Mutating a nanobody against a GST N-terminal domain

The nanobody covers a largely helical surface of a GST N-terminal domain-containing protein from Bacillota, made of two helical stretches and the loops beside them. Gains, losses and ties in binding are all judged by computation, and the structures too are models rather than measurements.

Target sequence: MFQMVGADWCDKCRKAKRVLQEKGLWEQIEYIDYDTPAGKKLAAQLGAEHIPFFVDQGELVEYVGQILHKLTEANLKKSLGLGGGEVFQ

Starting nanobody: QVQLQESGGGLVQAGGSLRLSCAASGSILSPNLVGWYRQAPGKQRELVAAILSNGSTLYANSVKGRFTISRDNAANTVYLQMNSLKPEDTAVYYCNVIEELGPSDFYDYWGQGTQVTVSS

Folding the sequences together gives this model.
């Protein structure tokens, strides 16, 4: 589960959304408006000092390259359609 | 500041090979995310292959084992070797670079695209 915290007035947030849309990855992002109690709470809890920021299973991710990597890997696993294999840890 | 120029596209018969090149006019340095995307008419642009900042590679399942992405840092060029081409590989192929400047600060560069057409 991946989240992006941002705002419509934020140029970098709009740019990040556009890039994710162009790469077909935006549909896997839950968008959270920074200007809501939920957005501000996440920023405070995770110590985020900039928007946009991303959340990967409760962890702060501030670099676009890292979130692009994570989303791309998640897409490739989904597209395999594997129903039978177990992954050992 | 960075310009990307794709080359190497064209018409090829099924089973054939092509090598795409993406030459950068600026410093795209090895730590940046580099990749190849493709777009067929009426379809969304999709990832084909990427070299990540840590040097690892990713491939779309439809091209694994047939396509290889590589980078020549001395030539400031990224390649896509495409073997065993199929008609469904027909698309415009785009080179992409993500240059990260810091948290939440990046540039996204695209080339103009090069057409690949695979005939049966």
């Amino acid at each position: 589960m991946f989240q992006m915290v941002g705002a419509d007035w934020c140029d970098k947030c709009r740019k990040a959304k556009r890039v994710l849309q162009e790469k077909g990855l935006w549909e896997q992002i839950e968008y959270i408006d920074y200007d809501t109690p939920a957005g501000k709470k996440l920023a405070a809890q995770l110590g985020a000092e900039h928007i946009p920021f991303f959340v990967d299973q409760g962890e702060l991710v501030e670099y676009v390259g890292q979130i692009l990597h994570k989303l791309t890997e998640a897409n490739l696993k989904k597209s395999l359609g594997l129903g039978g294999g177990e992954v050992f840890q | 500041q960075v310009q990307l120029q794709e080359s190497g596209g064209g018409l090829v018969q099924a089973g054939g090979s092509l090598r795409l090149s993406c030459a950068a006019s600026g410093s795209i340095l090895s730590p940046n995310l580099v990749g190849w995307y493709r777009q067929a008419p009426g379809k969304q642009r999709e990832l084909v292959a990427a070299i990540l900042s840590n040097g690892s590679t990713l491939y779309a399942n439809s091209v694994k084992g047939r396509f290889t992405i590589s980078r020549d840092n001395a030539a400031n060029t990224v390649y896509l070797q495409m073997n065993s081409l199929k008609p469904e590989d027909t698309a415009v192929y785009y080179c992409n670079v993500i240059e990260e400047l810091g948290p939440s600060d990046f540039y996204d560069y695209w080339g103009q695209g090069t057409q690949v057409t695979v005939s049966s």

Residues are numbered sequentially along each chain, without an antibody numbering scheme. At the start, the binder's CDR1 and CDR2 lie along the target helix that begins at V64, while CDR3 reaches from the loops around target P52 and Y63 to the helix carrying K15, V19 and K23. Each mutant is made from the best design so far, the incumbent, and compared with it.

1. E100→L, in CDR3, comes out behind in the prediction. The binder's glutamate rests against target Y63 and hydrogen-bonds to the backbone of V64 and G65. The first turn of a helix exposes backbone NH groups, which suit a carboxylate and which leucine cannot satisfy. That may explain the loss, though the mutant yields no reliable model to inspect.

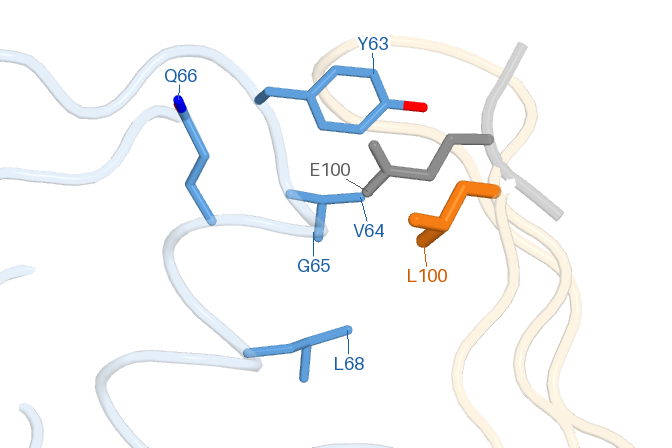
E100→L near target Y63, V64 and G65, with the old side chain in gray, the new one in orange and target residues in blue. Throughout, dashed lines are the polar contacts of just the one model drawn; only those that persist from model to model count as bonds in the text.

2. With E100→Q, predicted affinity holds steady. Glutamine keeps the contact with target Y63 and the hydrogen bond to G65, but drops the one to V64. Elsewhere, binder D108 gains a salt bridge to target K23, while binder L33 and S104 each give up a contact. A polar substitute seems tolerable, but the starting design stays.

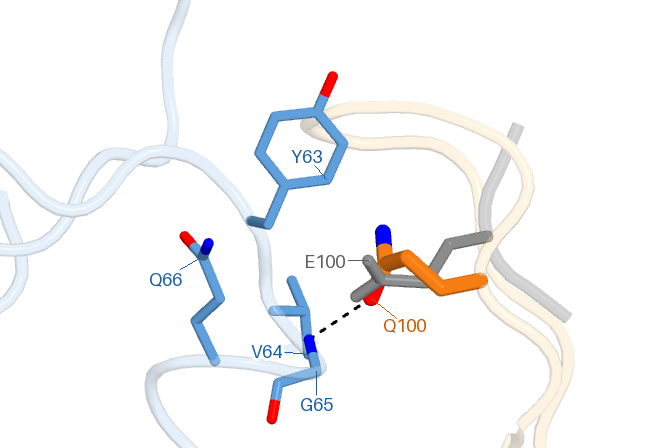
E100→Q beside target Y63, V64, G65 and Q66.

3. L33→N in CDR1 and L58→K in CDR2 are together predicted to diminish binding. Binder L33 lies against target G65, and L58 against T72, E73 and L76. Both mutations put polar groups where hydrocarbon met the helix, a plausible cost, but the mutant's placement is uncertain and neither can be singled out.

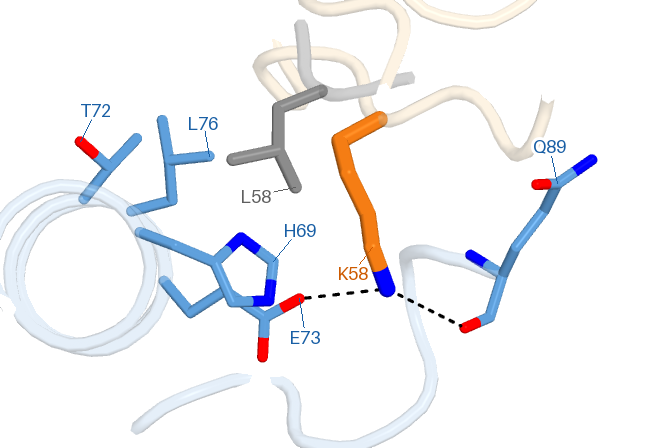
L58→K with target H69, T72, E73 and L76.

4. Y59→F in CDR2, paired with S104→R in CDR3, comes out level in the prediction. Either ring at 59 only grazes target L76. Binder S104 hydrogen-bonds to the backbone of target P52 and, through its own backbone, to that of E62. Arginine trades these bonds for packing along H50, I51 and P52. Gains and losses may cancel, and neither mutation is kept.

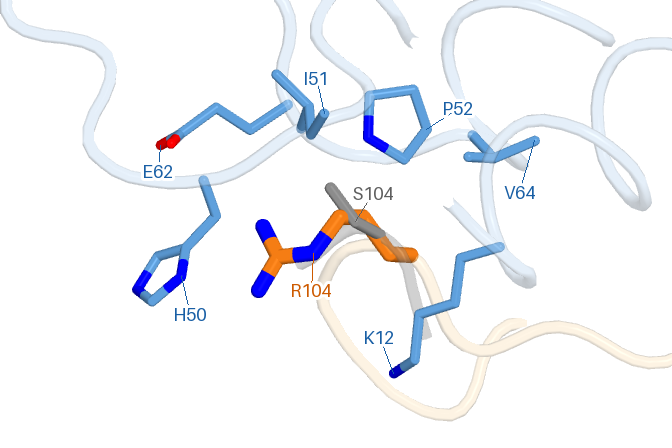
S104→R among target H50, I51, P52 and E62.

5. L52→Y, in CDR2, is predicted to boost binding greatly. Leucine touches only target H69, whereas tyrosine also covers G65 and Q66. Glycine has no side chain, so it leaves room on the helix that a broad ring can plausibly fill. Binder S56 gains a hydrogen bond to H69 and L58 now packs against it too, although framework Y37 loses its bond to target K23. This mutant becomes the incumbent.

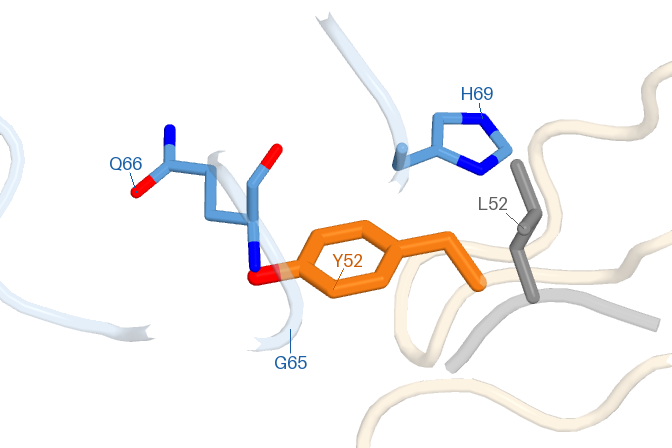
L52→Y next to target G65, Q66 and H69.

6. Predicted affinity falls with S104→H. Histidine leans on target H50 and E62, and its backbone bonds to K12, but serine's hydrogen bonds to P52 and E62 disappear. Binder Y52 also loses G65 and Q66, and L33 loses H69, suggesting that a change in this loop can loosen contacts along the helix.

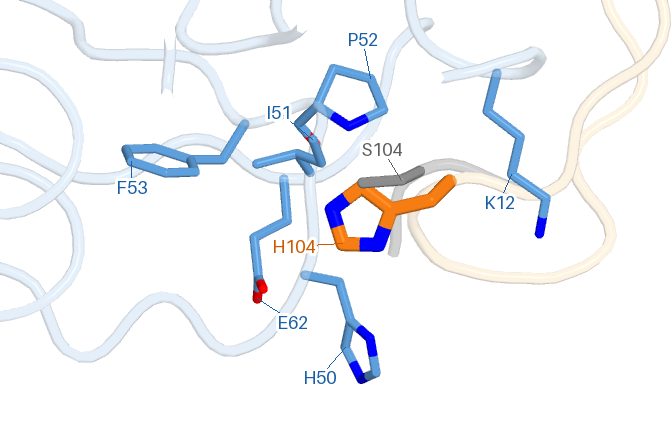
S104→H with target K12, H50, P52 and E62.

7. E100→D comes out ahead in the prediction. Aspartate makes the same contacts as glutamate, packing against target Y63 and bonding to the backbone of V64 and G65. Being one carbon shorter, it may hold the same charge there with less flexibility to lose. Binder I98 now reaches G65 and Y37 regains its bond to K23, while framework L47 leaves T72. The incumbent now carries Y52 and D100.

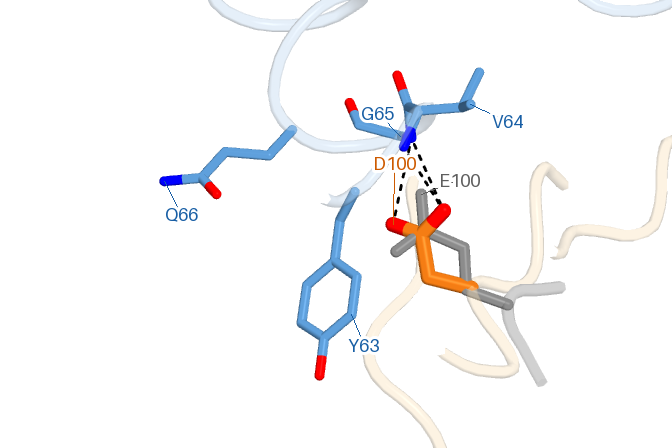
E100→D beside target Y63, V64 and G65.

8. Combining Y59→F with D100→A sends predicted affinity down sharply. Position 59 still only brushes target L76. Alanine keeps the contact with Y63 but cannot bond to the backbone of V64 or G65, and binder S56 loses its bond to H69. The missing carboxylate is the likelier cause, although the pair does not isolate it.

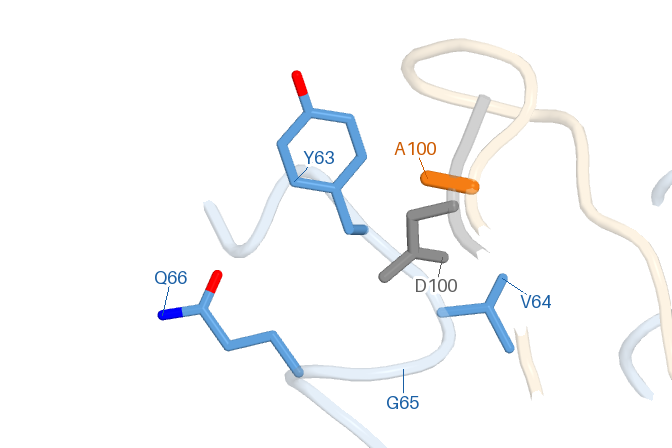
D100→A near target Y63, V64 and G65.

9. D100→N is predicted to diminish binding. Asparagine has nearly the shape of aspartate and still touches target Y63, yet both backbone hydrogen bonds vanish. Binder S56 also leaves H69, and a new salt bridge from D108 to target K23 does not make up the difference. Glutamine kept a bond here, so a neutral amide can serve, but at this shorter length the charge appears to matter.

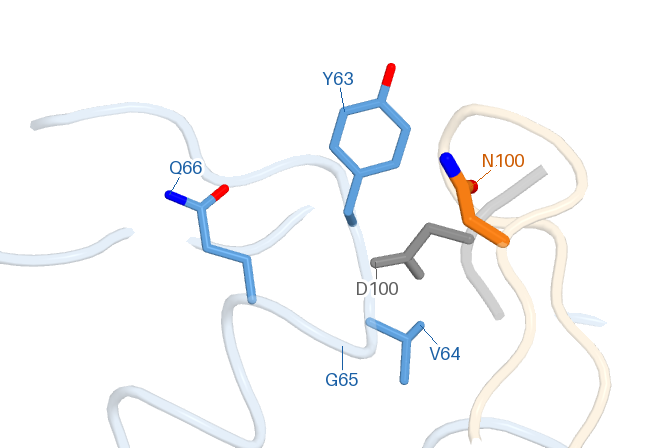
D100→N with target Y63, V64, G65 and Q66.

10. Y59→G leaves predicted affinity about where it is. Tyrosine only skims target L76, and glycine has similarly faint contact with L76, E86 and F88. Since the whole ring can go without evident cost, this position seems to contribute little. The incumbent keeps Y59.

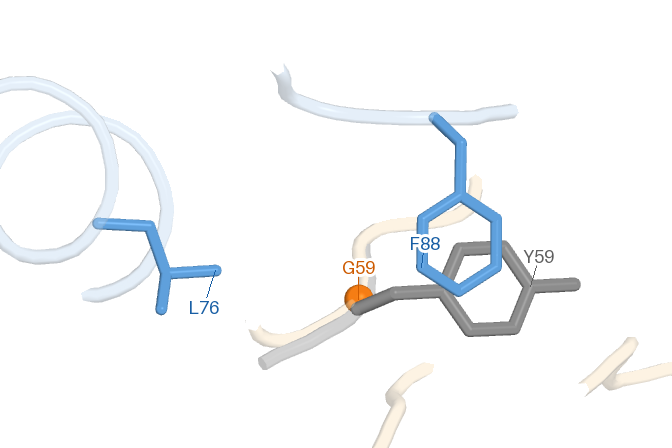
Y59→G near target L76 and F88.

11. The CDR3 pair D100→V and D108→E comes out far behind in the prediction. Valine cannot supply aspartate's hydrogen bonds to target V64 and G65. Binder D108 packs against target V19 close to the like-charged E22, and glutamate retains that charge on a longer chain. With no trustworthy model of the complex, the loss cannot be divided between them.

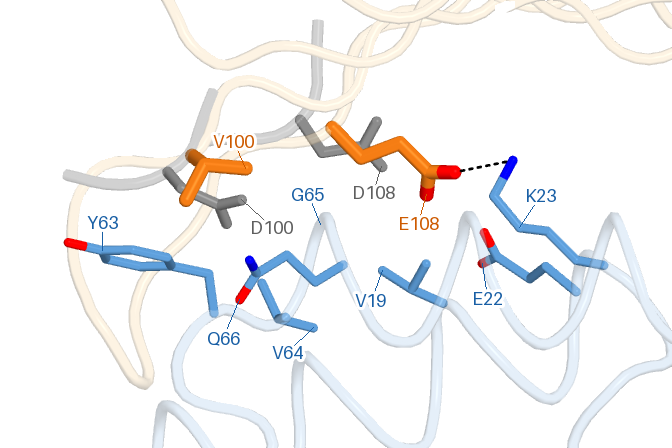
D100→V and D108→E with target V19, E22, Y63, V64 and G65.

12. With D108→P, predicted affinity falls steeply. Proline still touches target V19 and removes the negative charge near E22, which might seem helpful. However, binder D100 loses its bond to V64 and S56 stops packing against H69. Proline restricts the backbone and lacks an amide hydrogen, so it may distort the base of CDR3.

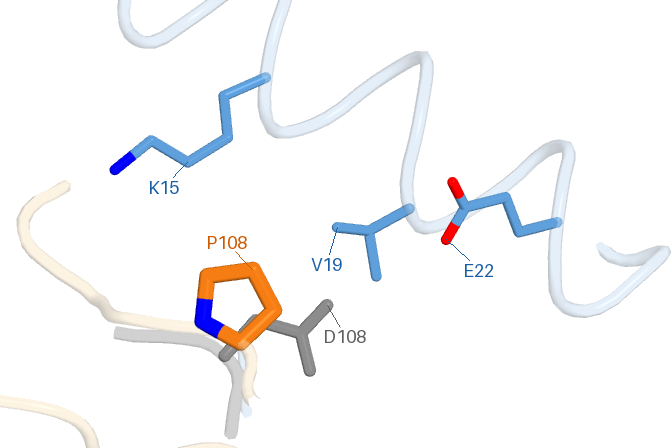
D108→P beside target K15, V19 and E22.

13. N96→V and S104→N, both in CDR3, are predicted to diminish binding severely. Binder N96 hydrogen-bonds to target K23, which valine's side chain cannot do, and asparagine replaces the compact serine that bonds to P52. Either could be costly, but the modelled arrangement is too uncertain to say which.

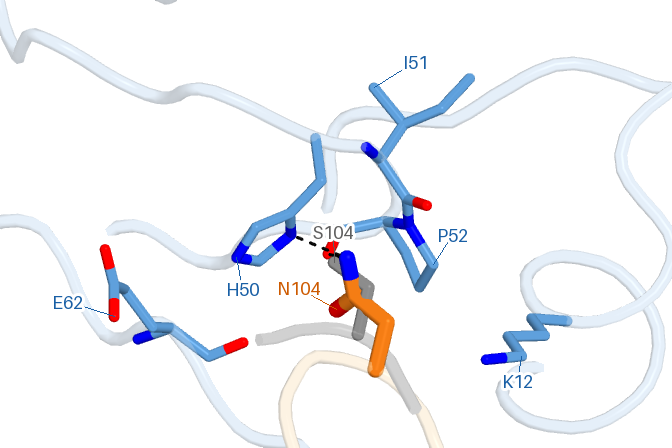
S104→N among target K12, H50, P52 and E62.

14. S104→W comes out a long way behind in the prediction. Tryptophan packs widely, against target A16, P52, F54, E62, V64 and I67, and bonds to the E62 backbone. Yet the hydrogen bond to P52 goes and, as with histidine, binder Y52 loses G65 and Q66 while L33 loses H69. Extra local packing apparently comes at the expense of the fit along the helix. Size alone is not the explanation, since arginine was tolerated in a double mutant before Y52 arrived.

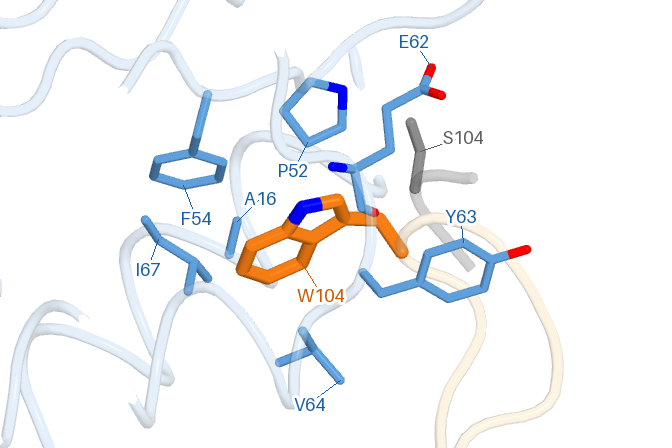
S104→W with target A16, P52, F54, E62, V64 and I67.

15. Predicted affinity falls heavily when Y52→F is joined by L58→I. Phenylalanine retains target H69 but loses G65 and Q66, and isoleucine retains T72 and E73 but loses H69. The whole binder shifts, with L33 and S56 also parting from H69. Both mutations are chemically conservative, so this patch seems sensitive to exact shape, though the missing hydroxyl and the altered branching cannot be weighed separately.

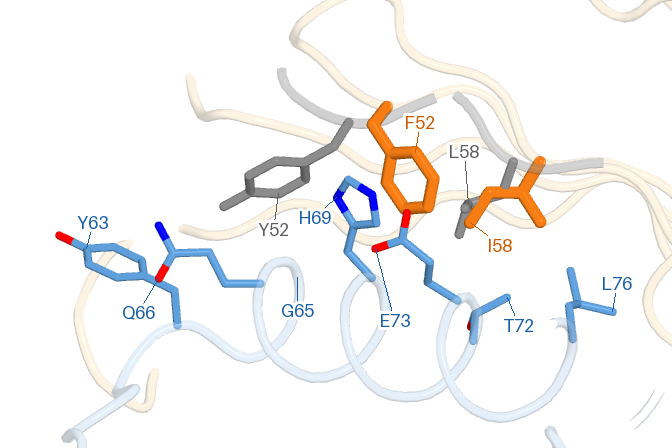
Y52→F and L58→I along target G65, Q66, H69, T72 and E73.

16. S56→F, in CDR2, is predicted to diminish binding. Serine both touches target H69 and hydrogen-bonds to it, while phenylalanine only touches it. The ring finds no new partner, so the lost bond is a reasonable explanation.

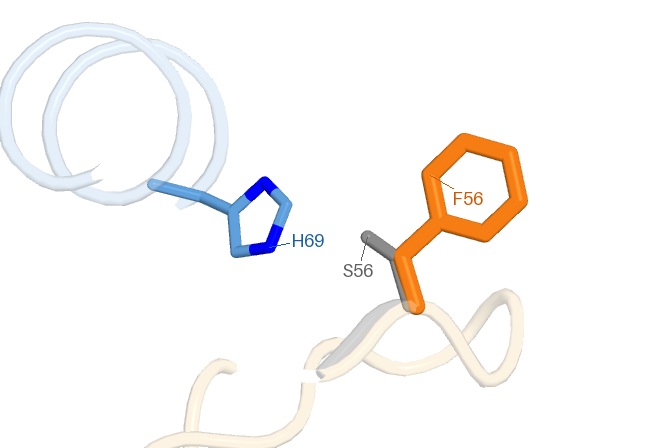
S56→F next to target H69.

17. Predicted affinity rises with L33→Y in CDR1 and G102→S in CDR3. Tyrosine covers the same target residues as leucine, G65, L68 and H69, perhaps more fully. Glycine at 102 grazes E62 and Y63, and serine only Y63. Binder L47 gains T72 and L76, while Y37 loses its bond to K23. These contacts do not reveal which mutation is responsible, and both are carried forward.

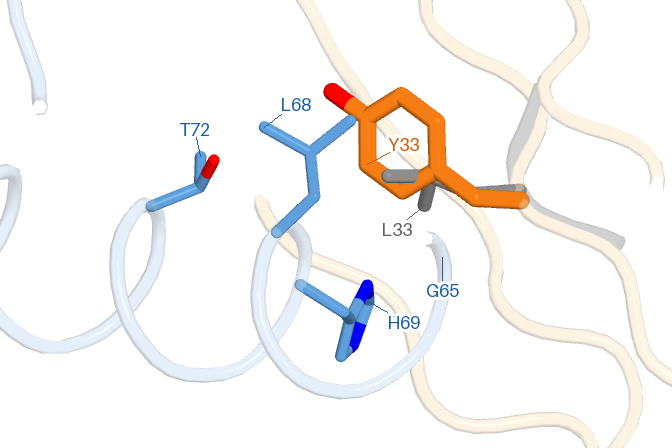
L33→Y against target G65, L68, H69 and T72.

The best design overall carries L33→Y, L52→Y, E100→D and G102→S. It comes out far ahead of the starting nanobody in the prediction, with a confidently modelled interface.

Final nanobody: QVQLQESGGGLVQAGGSLRLSCAASGSILSPNYVGWYRQAPGKQRELVAAIYSNGSTLYANSVKGRFTISRDNAANTVYLQMNSLKPEDTAVYYCNVIEDLSPSDFYDYWGQGTQVTVSS

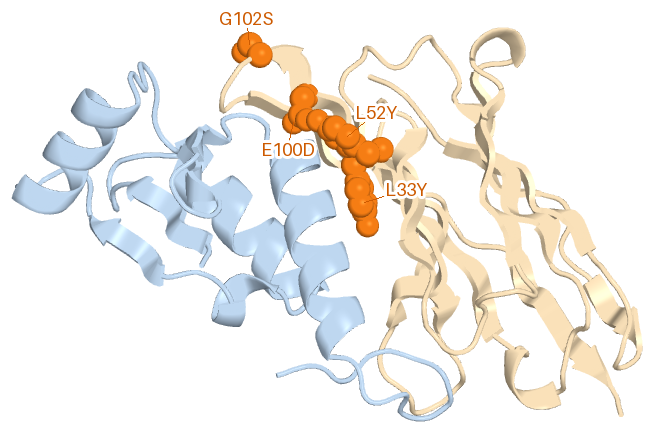
The whole final complex, with the target in pale blue, the binder in pale orange and side chains that differ from the start as orange spheres.

For this target, the predictions favor close coverage of the helix face around G65 and H69. Tyrosine at binder position 52 brings the largest modelled gain, accompanied by a small hydrogen-bonding serine at 56 and leucine at 58. Tyrosine at 33 also fits, though its gain is shared with S102. At the start of that helix, the exposed backbone of target V64 and G65 favors a short carboxylate, binder D100.

The rest of CDR3 is best left with serine at 104 bonding to target P52, the aromatic F106 against K15, A16, V19 and V64, and the polar N96 meeting K23, although the last two are never changed on their own. Position 59 appears permissive. The predictions discourage nonpolar side chains or asparagine at 100, bulky rings at 56 or 104, proline at 108, and changing both Y52 and L58 even to close relatives.